# Changing a nanobody at the surface of a Bacillaceae thioredoxin domain

The nanobody covers a patch made mostly of loops, with a few helical residues, on a thioredoxin domain-containing protein from Bacillaceae. The patch mixes nonpolar and polar side chains with exposed backbone. All structures and outcomes here are computed, so statements about binding describe modelled interfaces that no experiment has checked.

Target sequence: MKEITRSNWDSVIEQSLDKPYFLYLETPLCGTCKMGKKMLEVAVETIRVQKDENIAVGVSNINEMPELASKYGVTSVPCLLILSRGIVMNRIYALQSAGNIYQLMLKSVEKG

Starting nanobody: EVQLVESGGGLVQPGGSLRLSCAASGFVSSLKIRGWFRQAPGQEREFVALIDADDGDADYEDSAKGRFTISRDNAKNTVYLQMNSLKPEDTGVYFCAADPSYSVVYTQYRYWGQGTQVTVSS

The predicted pose of the binder on its target:
Amino acid sequence: MKEITRSNWDSVIEQSLDKPYFLYLETPLCGTCKMGKKMLEVAVETIRVQKDENIAVGVSNINEMPELASKYGVTSVPCLLILSRGIVMNRIYALQSAGNIYQLMLKSVEKG
Amino acid sequence: EVQLVESGGGLVQPGGSLRLSCAASGFVSSLKIRGWFRQAPGQEREFVALIDADDGDADYEDSAKGRFTISRDNAKNTVYLQMNSLKPEDTGVYFCAADPSYSVVYTQYRYWGQGTQVTVSS
């Protein structure tokens, strides 16, 4: 999954214009972030295999991009943001499982 | 309830060193994450370093890597920031902070110190 920093942030906005962009917010010292990231990776790969499609997804360390917390109303990590046209459509804090993430992503992509 | 007090700030020349201390009092055993943040005039507060209070794992912002070291002394309930090779861009007010949760974004951390001034100037 692509690491998102200030240097490539514009690509997140650009990719969110045509399809949902999934932005995973984490910190390095957060154990639940590490677990959620693994579940996200599984879900993304499953959709790629089943749909032959690359999900627009990135990962950002919120400590290095704190402006995302205020901009998108994020209070805790991990947080999966669903962005469309640069606007937050959903904030998911409870990822639960790779299966739940898969269903969420599939539904978001089908809705377009 | 936890209280944090910083010390060790001052005026130093470029290339110099300072060691900041953050003493914690109260219900310190509840803290899971501790660290340092800095704020230059007219800028937002930015992340410098964090340490896991239980296992000592640390994370640093990119410009601090190799120059700064965060450490802890659990017997003294104190976290330190050793700052070496200081540069003018390191100037600012340094705050220590702590939270009982690893999952909170730092802008929502529960406990903050009052700050200590670090000035790097020739």

Numbering is sequential along each chain and follows no antibody scheme.

At the start, binder Ile33 in CDR1 and Asp57 and Asp59 in CDR2 gather around target Leu29, with Asp59 also meeting Pro28. Framework Phe47 lies against target Asn63 and Glu64, while binder Glu61 and Asp62 bring negative charge close to that glutamate. In CDR3, Ser103 and Val105 form backbone hydrogen bonds with target Val77 and Thr75 respectively, and Tyr106 rests on target Asn63 and Pro66.

Each mutant is made from and compared with the working design, meaning the best so far. Changes carry forward only when the mutant improves on it.

## Leu50 to Val and Tyr106 to Met

This pair is predicted to be severely damaging. In the working design, CDR2 Leu50 grazes target Leu29 and Asn63, and the Tyr106 ring covers target Asn63 and Pro66. The mutant cannot be placed reliably. Aromatic rings sit well against proline, so a flexible methionine may be a poor substitute, though the shorter valine could also contribute.

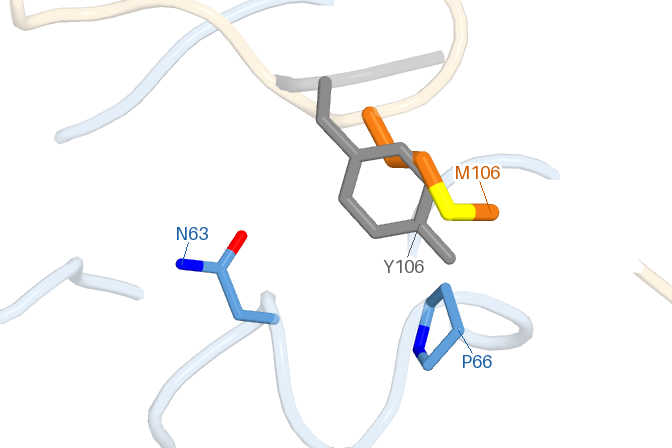
Tyr106 to Met beside target Asn63 and Pro66, with the old side chain gray, the new one orange and target residues blue. These views use one predicted model apiece and draw its polar contacts as dashes; the text counts only contacts that most of the models share.

## Val104 to Thr

Threonine at this CDR3 position is expected to reduce affinity sharply. Val104 only brushes target Thr75 and Ser76, yet exchanging one methyl for a hydroxyl leaves the binding orientation uncertain. Such light contacts do not explain so large an effect.

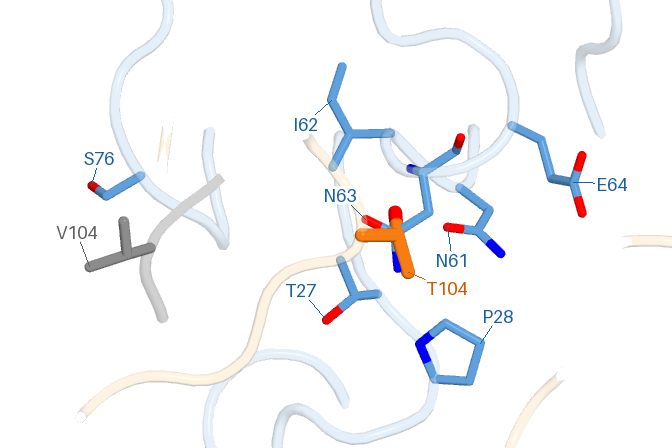
Val104 to Thr, overlaid on the earlier pose near target Ile62, Asn63 and Ser76.

## Tyr106 to Trp and Gln108 to Leu

Together these CDR3 changes are expected to enhance affinity. Trp106 keeps the tyrosine's contacts with target Asn63 and Pro66 and adds a hydrogen bond to the Asn63 backbone, as suits a broad ring carrying an NH donor. Leu108 settles against target Thr75, which the glutamine hardly reaches, and binder Val105 gains contact with target Ala69. Either change could supply the benefit, and both enter the working design.

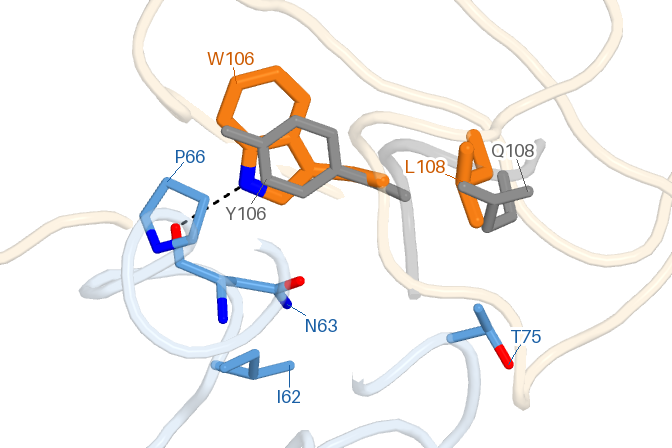
Tyr106 to Trp and Gln108 to Leu with target Ile62, Asn63, Pro66 and Thr75.

## Val104 to Thr, Val105 to Leu, Trp106 to Tyr and Leu108 to Asn

A large reduction in affinity is expected from these four changes. Beforehand, Val105 sits among target Ile62, Ala69, Thr75 and Ser76, and Trp106 lies on Asn63 and Pro66. The mutant docks differently, with Leu105 against target Met35 and Met39 and Tyr106 against Met39. Binder residues 104 and 108 lose touch with target Thr75. CDR3 has left its site, but no single change can be blamed.

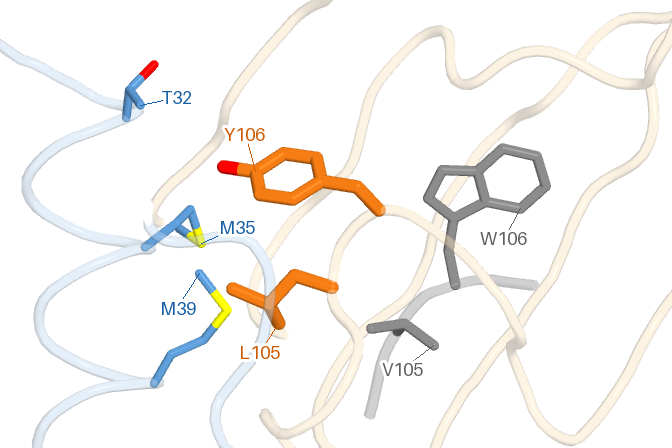
Val105 to Leu and Trp106 to Tyr near target Thr32, Met35 and Met39, with the old binder overlaid on the new pose.

## Ser103 to Glu

Glutamate here is predicted to be highly damaging. Ser103 hydrogen bonds to the backbone of target Val77 through both its main chain and its side chain, whereas the mutant yields no dependable complex. A likely reason is that a carboxylate cannot donate a hydrogen bond and is costly to strip of water without a positive partner.

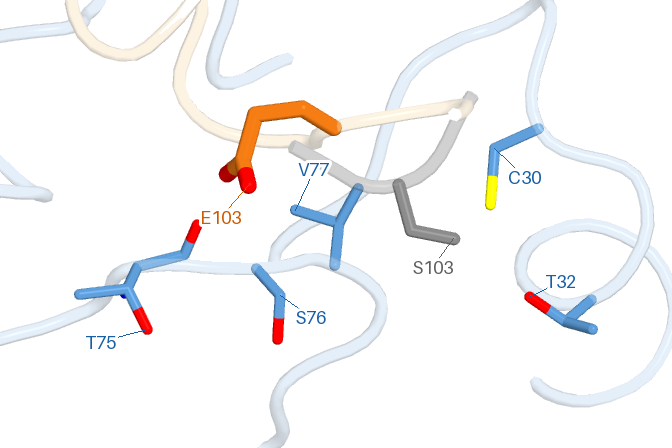
Ser103 to Glu, overlaid on the earlier pose beside target Cys30, Thr32, Thr75, Ser76 and Val77.

## Tyr102 to His and Trp106 to Tyr

This mutant is expected to reduce affinity greatly. In the working design, CDR3 Tyr102 skims target Thr27, Leu29, Cys30 and Val77, and Trp106 bonds to the target's Asn63 backbone. No convincing arrangement emerges with the smaller rings. Giving up the indole is a plausible cost, but its effect cannot be separated from that of the histidine.

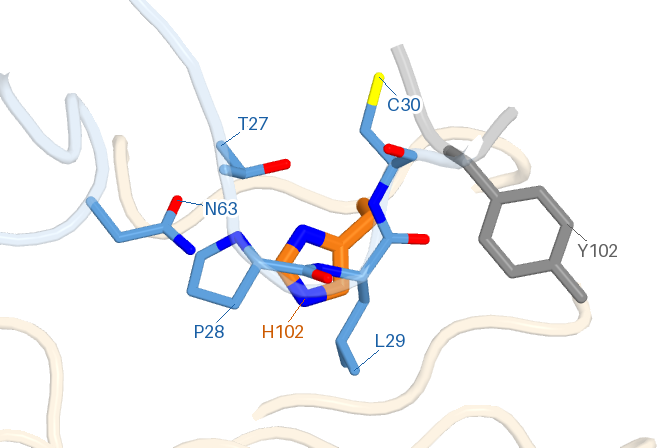
Tyr102 to His, overlaid on the earlier pose by target Thr27, Pro28, Leu29, Cys30 and Asn63.

## Asp59 to Asn

The amide is predicted to be very damaging. Asp59 lies against target Pro28 and Leu29, and with asparagine the nanobody has no well-defined position. The swap removes a charge while keeping nearly the same shape. Since the aspartate has no salt bridge to the target, the contacts leave this result unexplained.

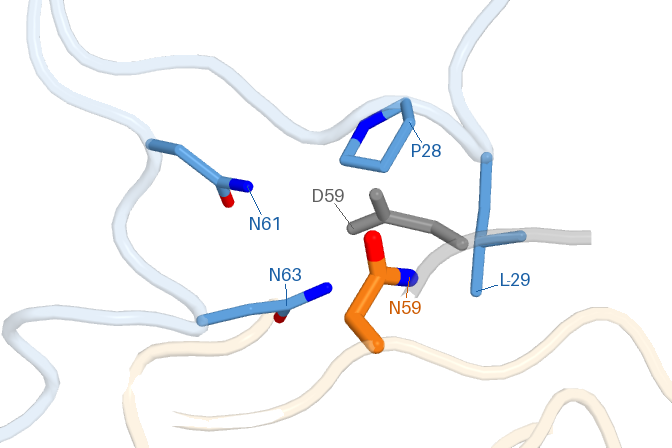
Asp59 to Asn with target Pro28, Leu29, Asn61 and Asn63.

## Ser103 to Tyr

Tyrosine is predicted to be tolerated, with affinity essentially unchanged. The main-chain bond to target Val77 survives, while the serine's side-chain bond gives way to packing against target Cys30. The gain and loss may roughly cancel, and the position evidently has room for a large neutral residue. The working design keeps Ser103.

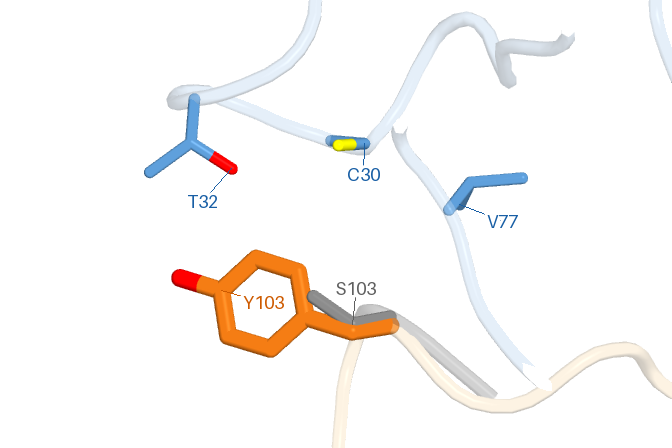
Ser103 to Tyr with target Cys30, Thr32 and Val77.

## Val105 to Asn

Asparagine in place of this valine is expected to reduce affinity drastically. Val105 nestles among target Ile62, Ala69, Thr75 and Ser76 while its backbone pairs with Thr75. The mutant's placement is unreliable. An amide between isoleucine and alanine would probably lose its water without finding new partners, which could also unsettle the backbone bond.

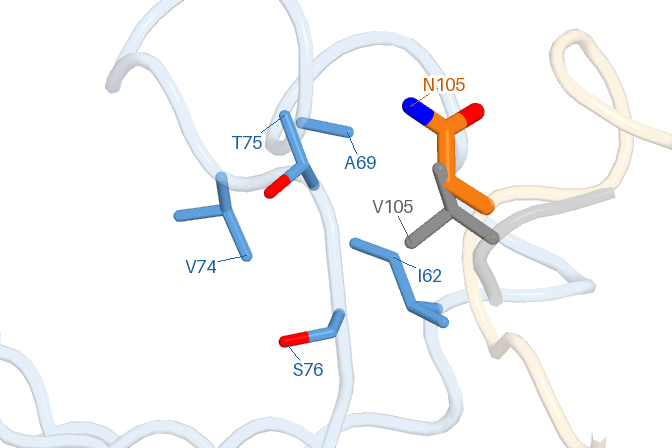
Val105 to Asn, overlaid on the earlier pose among target Ile62, Ala69, Val74, Thr75 and Ser76.

## Tyr102 to Leu

Leucine is predicted to be advantageous and joins the working design. It keeps the tyrosine's light contacts with target Thr27, Leu29 and Cys30 but no longer reaches Val77, and binder Ile33 stops packing against target Leu29. A compact aliphatic group may fit better beside this loop, although no new contact accounts for the gain.

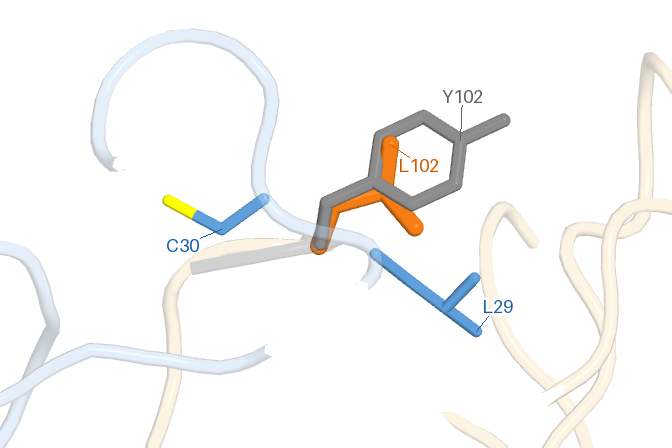
Tyr102 to Leu beside target Leu29 and Cys30.

## Leu102 to His

This change is expected to reduce affinity, so leucine stays. His102 touches target Thr27, Leu29 and Cys30 lightly, as leucine does, and also reaches Val77. Binder Ile33 returns to target Leu29. The pattern resembles that of tyrosine, suggesting that a ring with polar atoms suits this spot less well even though it brings more contacts.

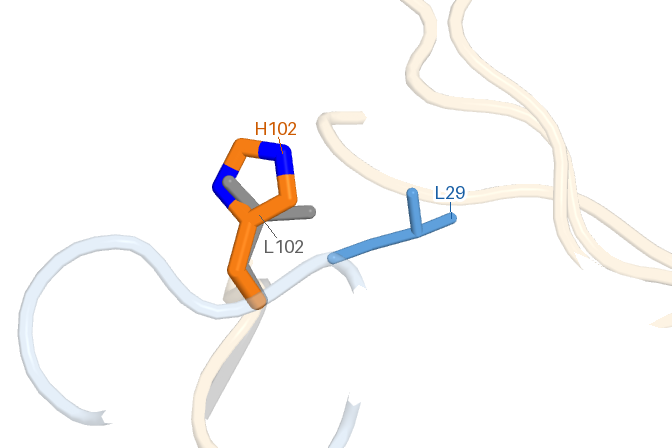
Leu102 to His beside target Leu29.

## Leu50 to Ile, Asp52 to Trp, Ser103 to Asp and Trp106 to Ser

The combination is predicted to be severely damaging. Leu50 and Asp52 in CDR2 make only glancing contact with target Leu29, whereas Ser103 and Trp106 bond to the target backbone at Val77 and Asn63. The mutant gives no trustworthy complex. An acid at 103 recalls the glutamate result and serine at 106 removes the ring from target Pro66, so both are suspects, though neither is isolated.

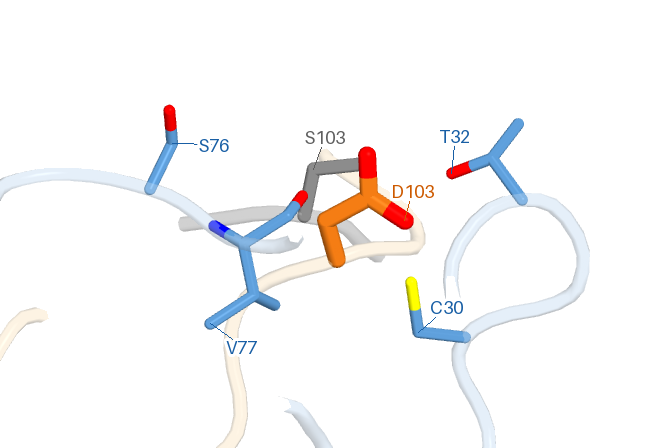
Ser103 to Asp, overlaid on the earlier pose near target Cys30, Thr32, Ser76 and Val77.

## Ala58 to Thr, Val104 to Thr, Trp106 to Tyr and Leu108 to Asn

These changes are expected to reduce affinity by a wide margin. Binder residue 106 leaves target Asn63 and Pro66 for faint contacts with Thr32, Met35, Met39 and Gln96. Thr104 and Asn108 have no lasting partner, while their predecessors both meet target Thr75. CDR2 residue 58 shifts from brushing target Leu29 to Gly31.

Binder Phe47 also comes off target Glu64, and binder Glu61 and Asp62 move away from it. Any relief of repulsion apparently falls far short of replacing the CDR3 contacts.

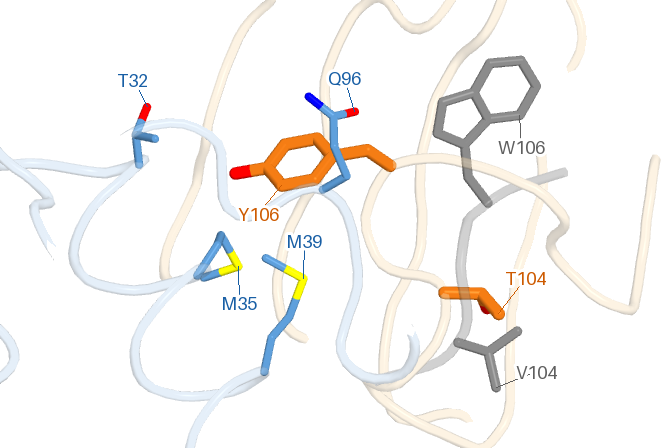
Trp106 to Tyr and Val104 to Thr with target Thr32, Met35, Met39 and Gln96, the old binder overlaid on the new pose.

## Leu102 to Pro and Val104 to Thr

This CDR3 pair is predicted to be strongly damaging. Leu102 sits lightly on target Thr27, Leu29 and Cys30, and Val104 on target Thr75 and Ser76. Where the mutant would sit is unclear. Proline may distort the backbone just before the bond from binder Ser103 to target Val77, but the threonine, damaging alone in the starting design, could also be responsible.

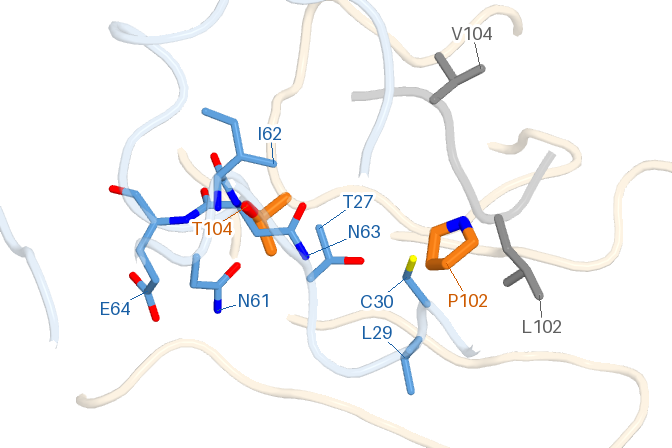
Leu102 to Pro and Val104 to Thr, overlaid on the earlier pose near target Thr27, Leu29, Cys30, Ile62 and Asn63.

## Asp57 to Phe, Asp59 to Ser, Leu102 to Trp and Trp106 to Val

Affinity is expected to fall steeply with this set. The two aspartates and Leu102 all adjoin target Leu29, and Trp106 spans target Asn63 and Pro66. No credible docking remains. Two new rings might crowd the target's Leu29 loop, and valine cannot match the reach or hydrogen bonding of an indole, but the individual effects are unknown.

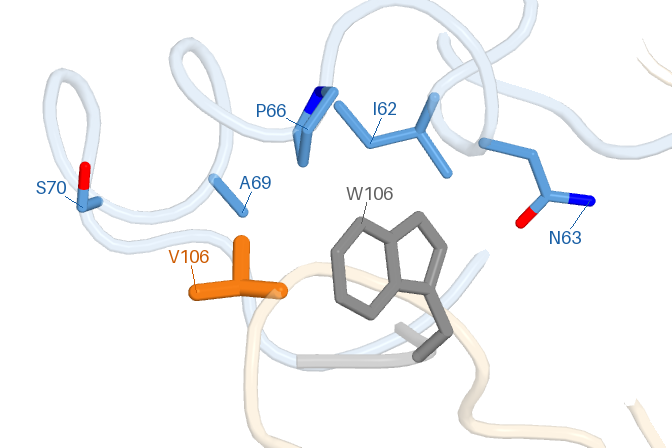
Trp106 to Val, overlaid on the earlier pose by target Ile62, Asn63, Pro66, Ala69 and Ser70.

## Leu50 to Ile

Isoleucine is predicted to be damaging. Leu50 lightly touches both Leu29 and Asn63 on the target, while Ile50 presses on Leu29 alone. Branching closer to the backbone may make for a less comfortable fit despite the firmer contact.

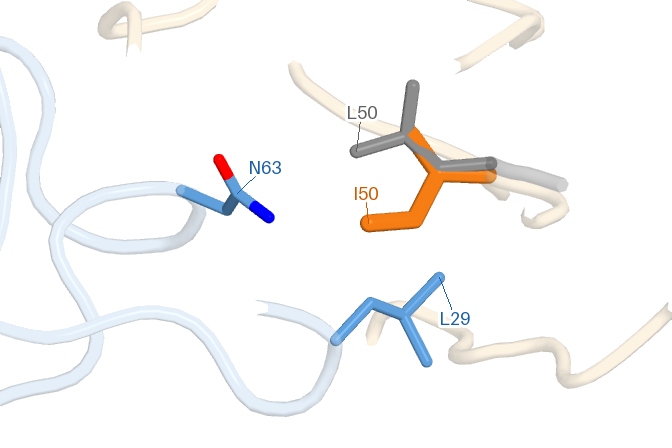
Leu50 to Ile with target Leu29 and Asn63.

## Arg34 to Met, Asp59 to Ser, Ser103 to Gln and Val104 to Thr

This mutant is expected to enhance affinity, and all four changes carry forward. Gln103 retains both kinds of hydrogen bond to the backbone of target Val77 and adds packing against that residue. Unlike glutamate, it is neutral and has a side-chain donor. Ser59 keeps the aspartate's contacts with target Pro28 and Leu29, Thr104 brushes target Thr75 and Ser76 as valine does, and CDR1 residue 34 has no consistent target contact in either form.

Glutamine offers the most visible explanation, but it is not tested alone. Thr104 is accommodated here, so its effect appears to depend on the surrounding sequence.

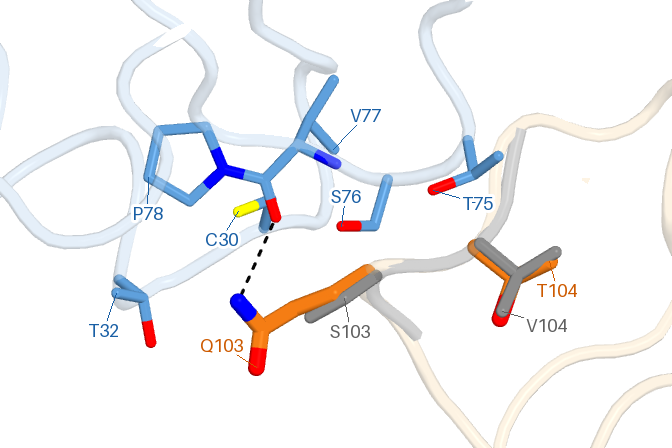
Ser103 to Gln and Val104 to Thr with target Cys30, Thr32, Thr75, Ser76, Val77 and Pro78.

## Leu50 to Phe and Ile51 to Met

Reduced affinity is expected from this CDR2 pair. Phe50 leans on target Asn63 and gives up leucine's slight contact with Leu29, while binder residue 51 grazes target Leu29 before and after. As with isoleucine, firmer contact on one side brings no predicted benefit, although the methionine may share the cost.

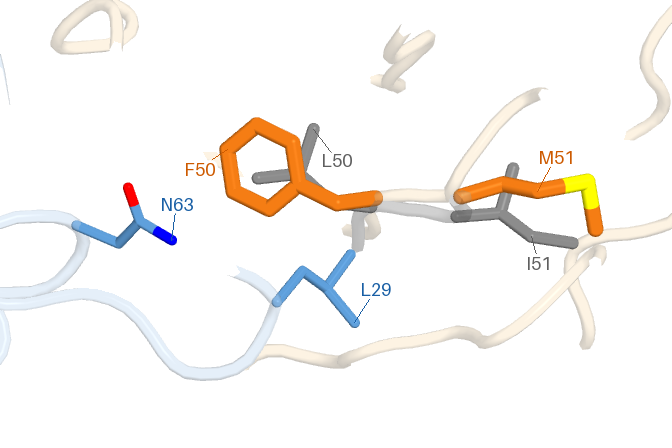
Leu50 to Phe and Ile51 to Met with target Leu29 and Asn63.

## Thr104 to Asn

Asparagine here is predicted to be highly damaging. It brushes target Thr75 and Ser76 just as threonine does, but neighbouring binder Val105 loses its backbone hydrogen bond to Thr75. Valine and threonine both branch at the beta carbon and favor an extended backbone, so residue 104 may help hold its neighbour in bonding position.

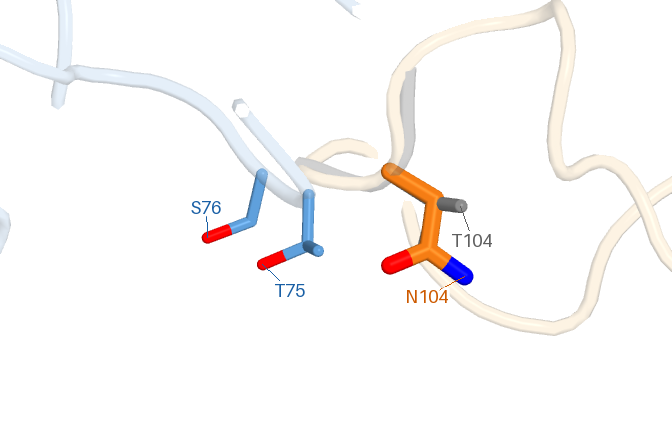
Thr104 to Asn beside target Thr75 and Ser76.

## The resulting design

The best design overall carries Arg34 to Met, Asp59 to Ser, Tyr102 to Leu, Ser103 to Gln, Val104 to Thr, Tyr106 to Trp and Gln108 to Leu. Together they are expected to enhance affinity greatly over the start, and the interface is modelled with confidence.

Final nanobody: EVQLVESGGGLVQPGGSLRLSCAASGFVSSLKIMGWFRQAPGQEREFVALIDADDGDASYEDSAKGRFTISRDNAKNTVYLQMNSLKPEDTGVYFCAADPSLQTVWTLYRYWGQGTQVTVSS

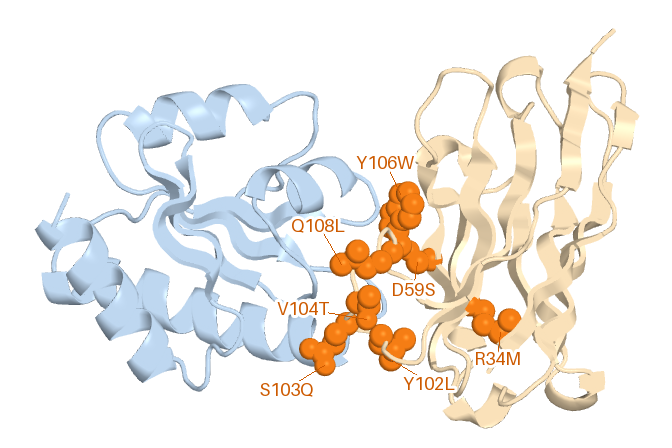
The final complex, with the target pale blue, the binder pale orange and side chains that differ from the start as orange spheres.

## What this target wants from a binder

The predictions favor a CDR3 that hydrogen bonds to the target backbone at Val77, Thr75 and Asn63, through binder positions 103, 105 and 106. Position 103 accepts neutral residues of several sizes, with glutamine providing both bonding and packing. Position 105 suits a small hydrophobic valine against target Ile62 and Ala69. Tryptophan at 106 over target Pro66 is favored together with leucine at 108 against target Thr75.

Around that core, the models prefer leucine at binder positions 50 and 102 and a beta-branched residue at 104, where threonine works only in some backgrounds. Binder Asp57 and Ser59 cover target Leu29, and Phe47 covers target Asn63 and Glu64. Binder Glu61 and Asp62 remain close to that glutamate, and no mutant tests replacing them.

The predictions argue against an acid at binder position 103, asparagine at 59, 104 or 105, and combinations that remove the large ring at 106. They also caution against adding contact for its own sake, since at positions 50 and 102 the favored residue touches the target only lightly.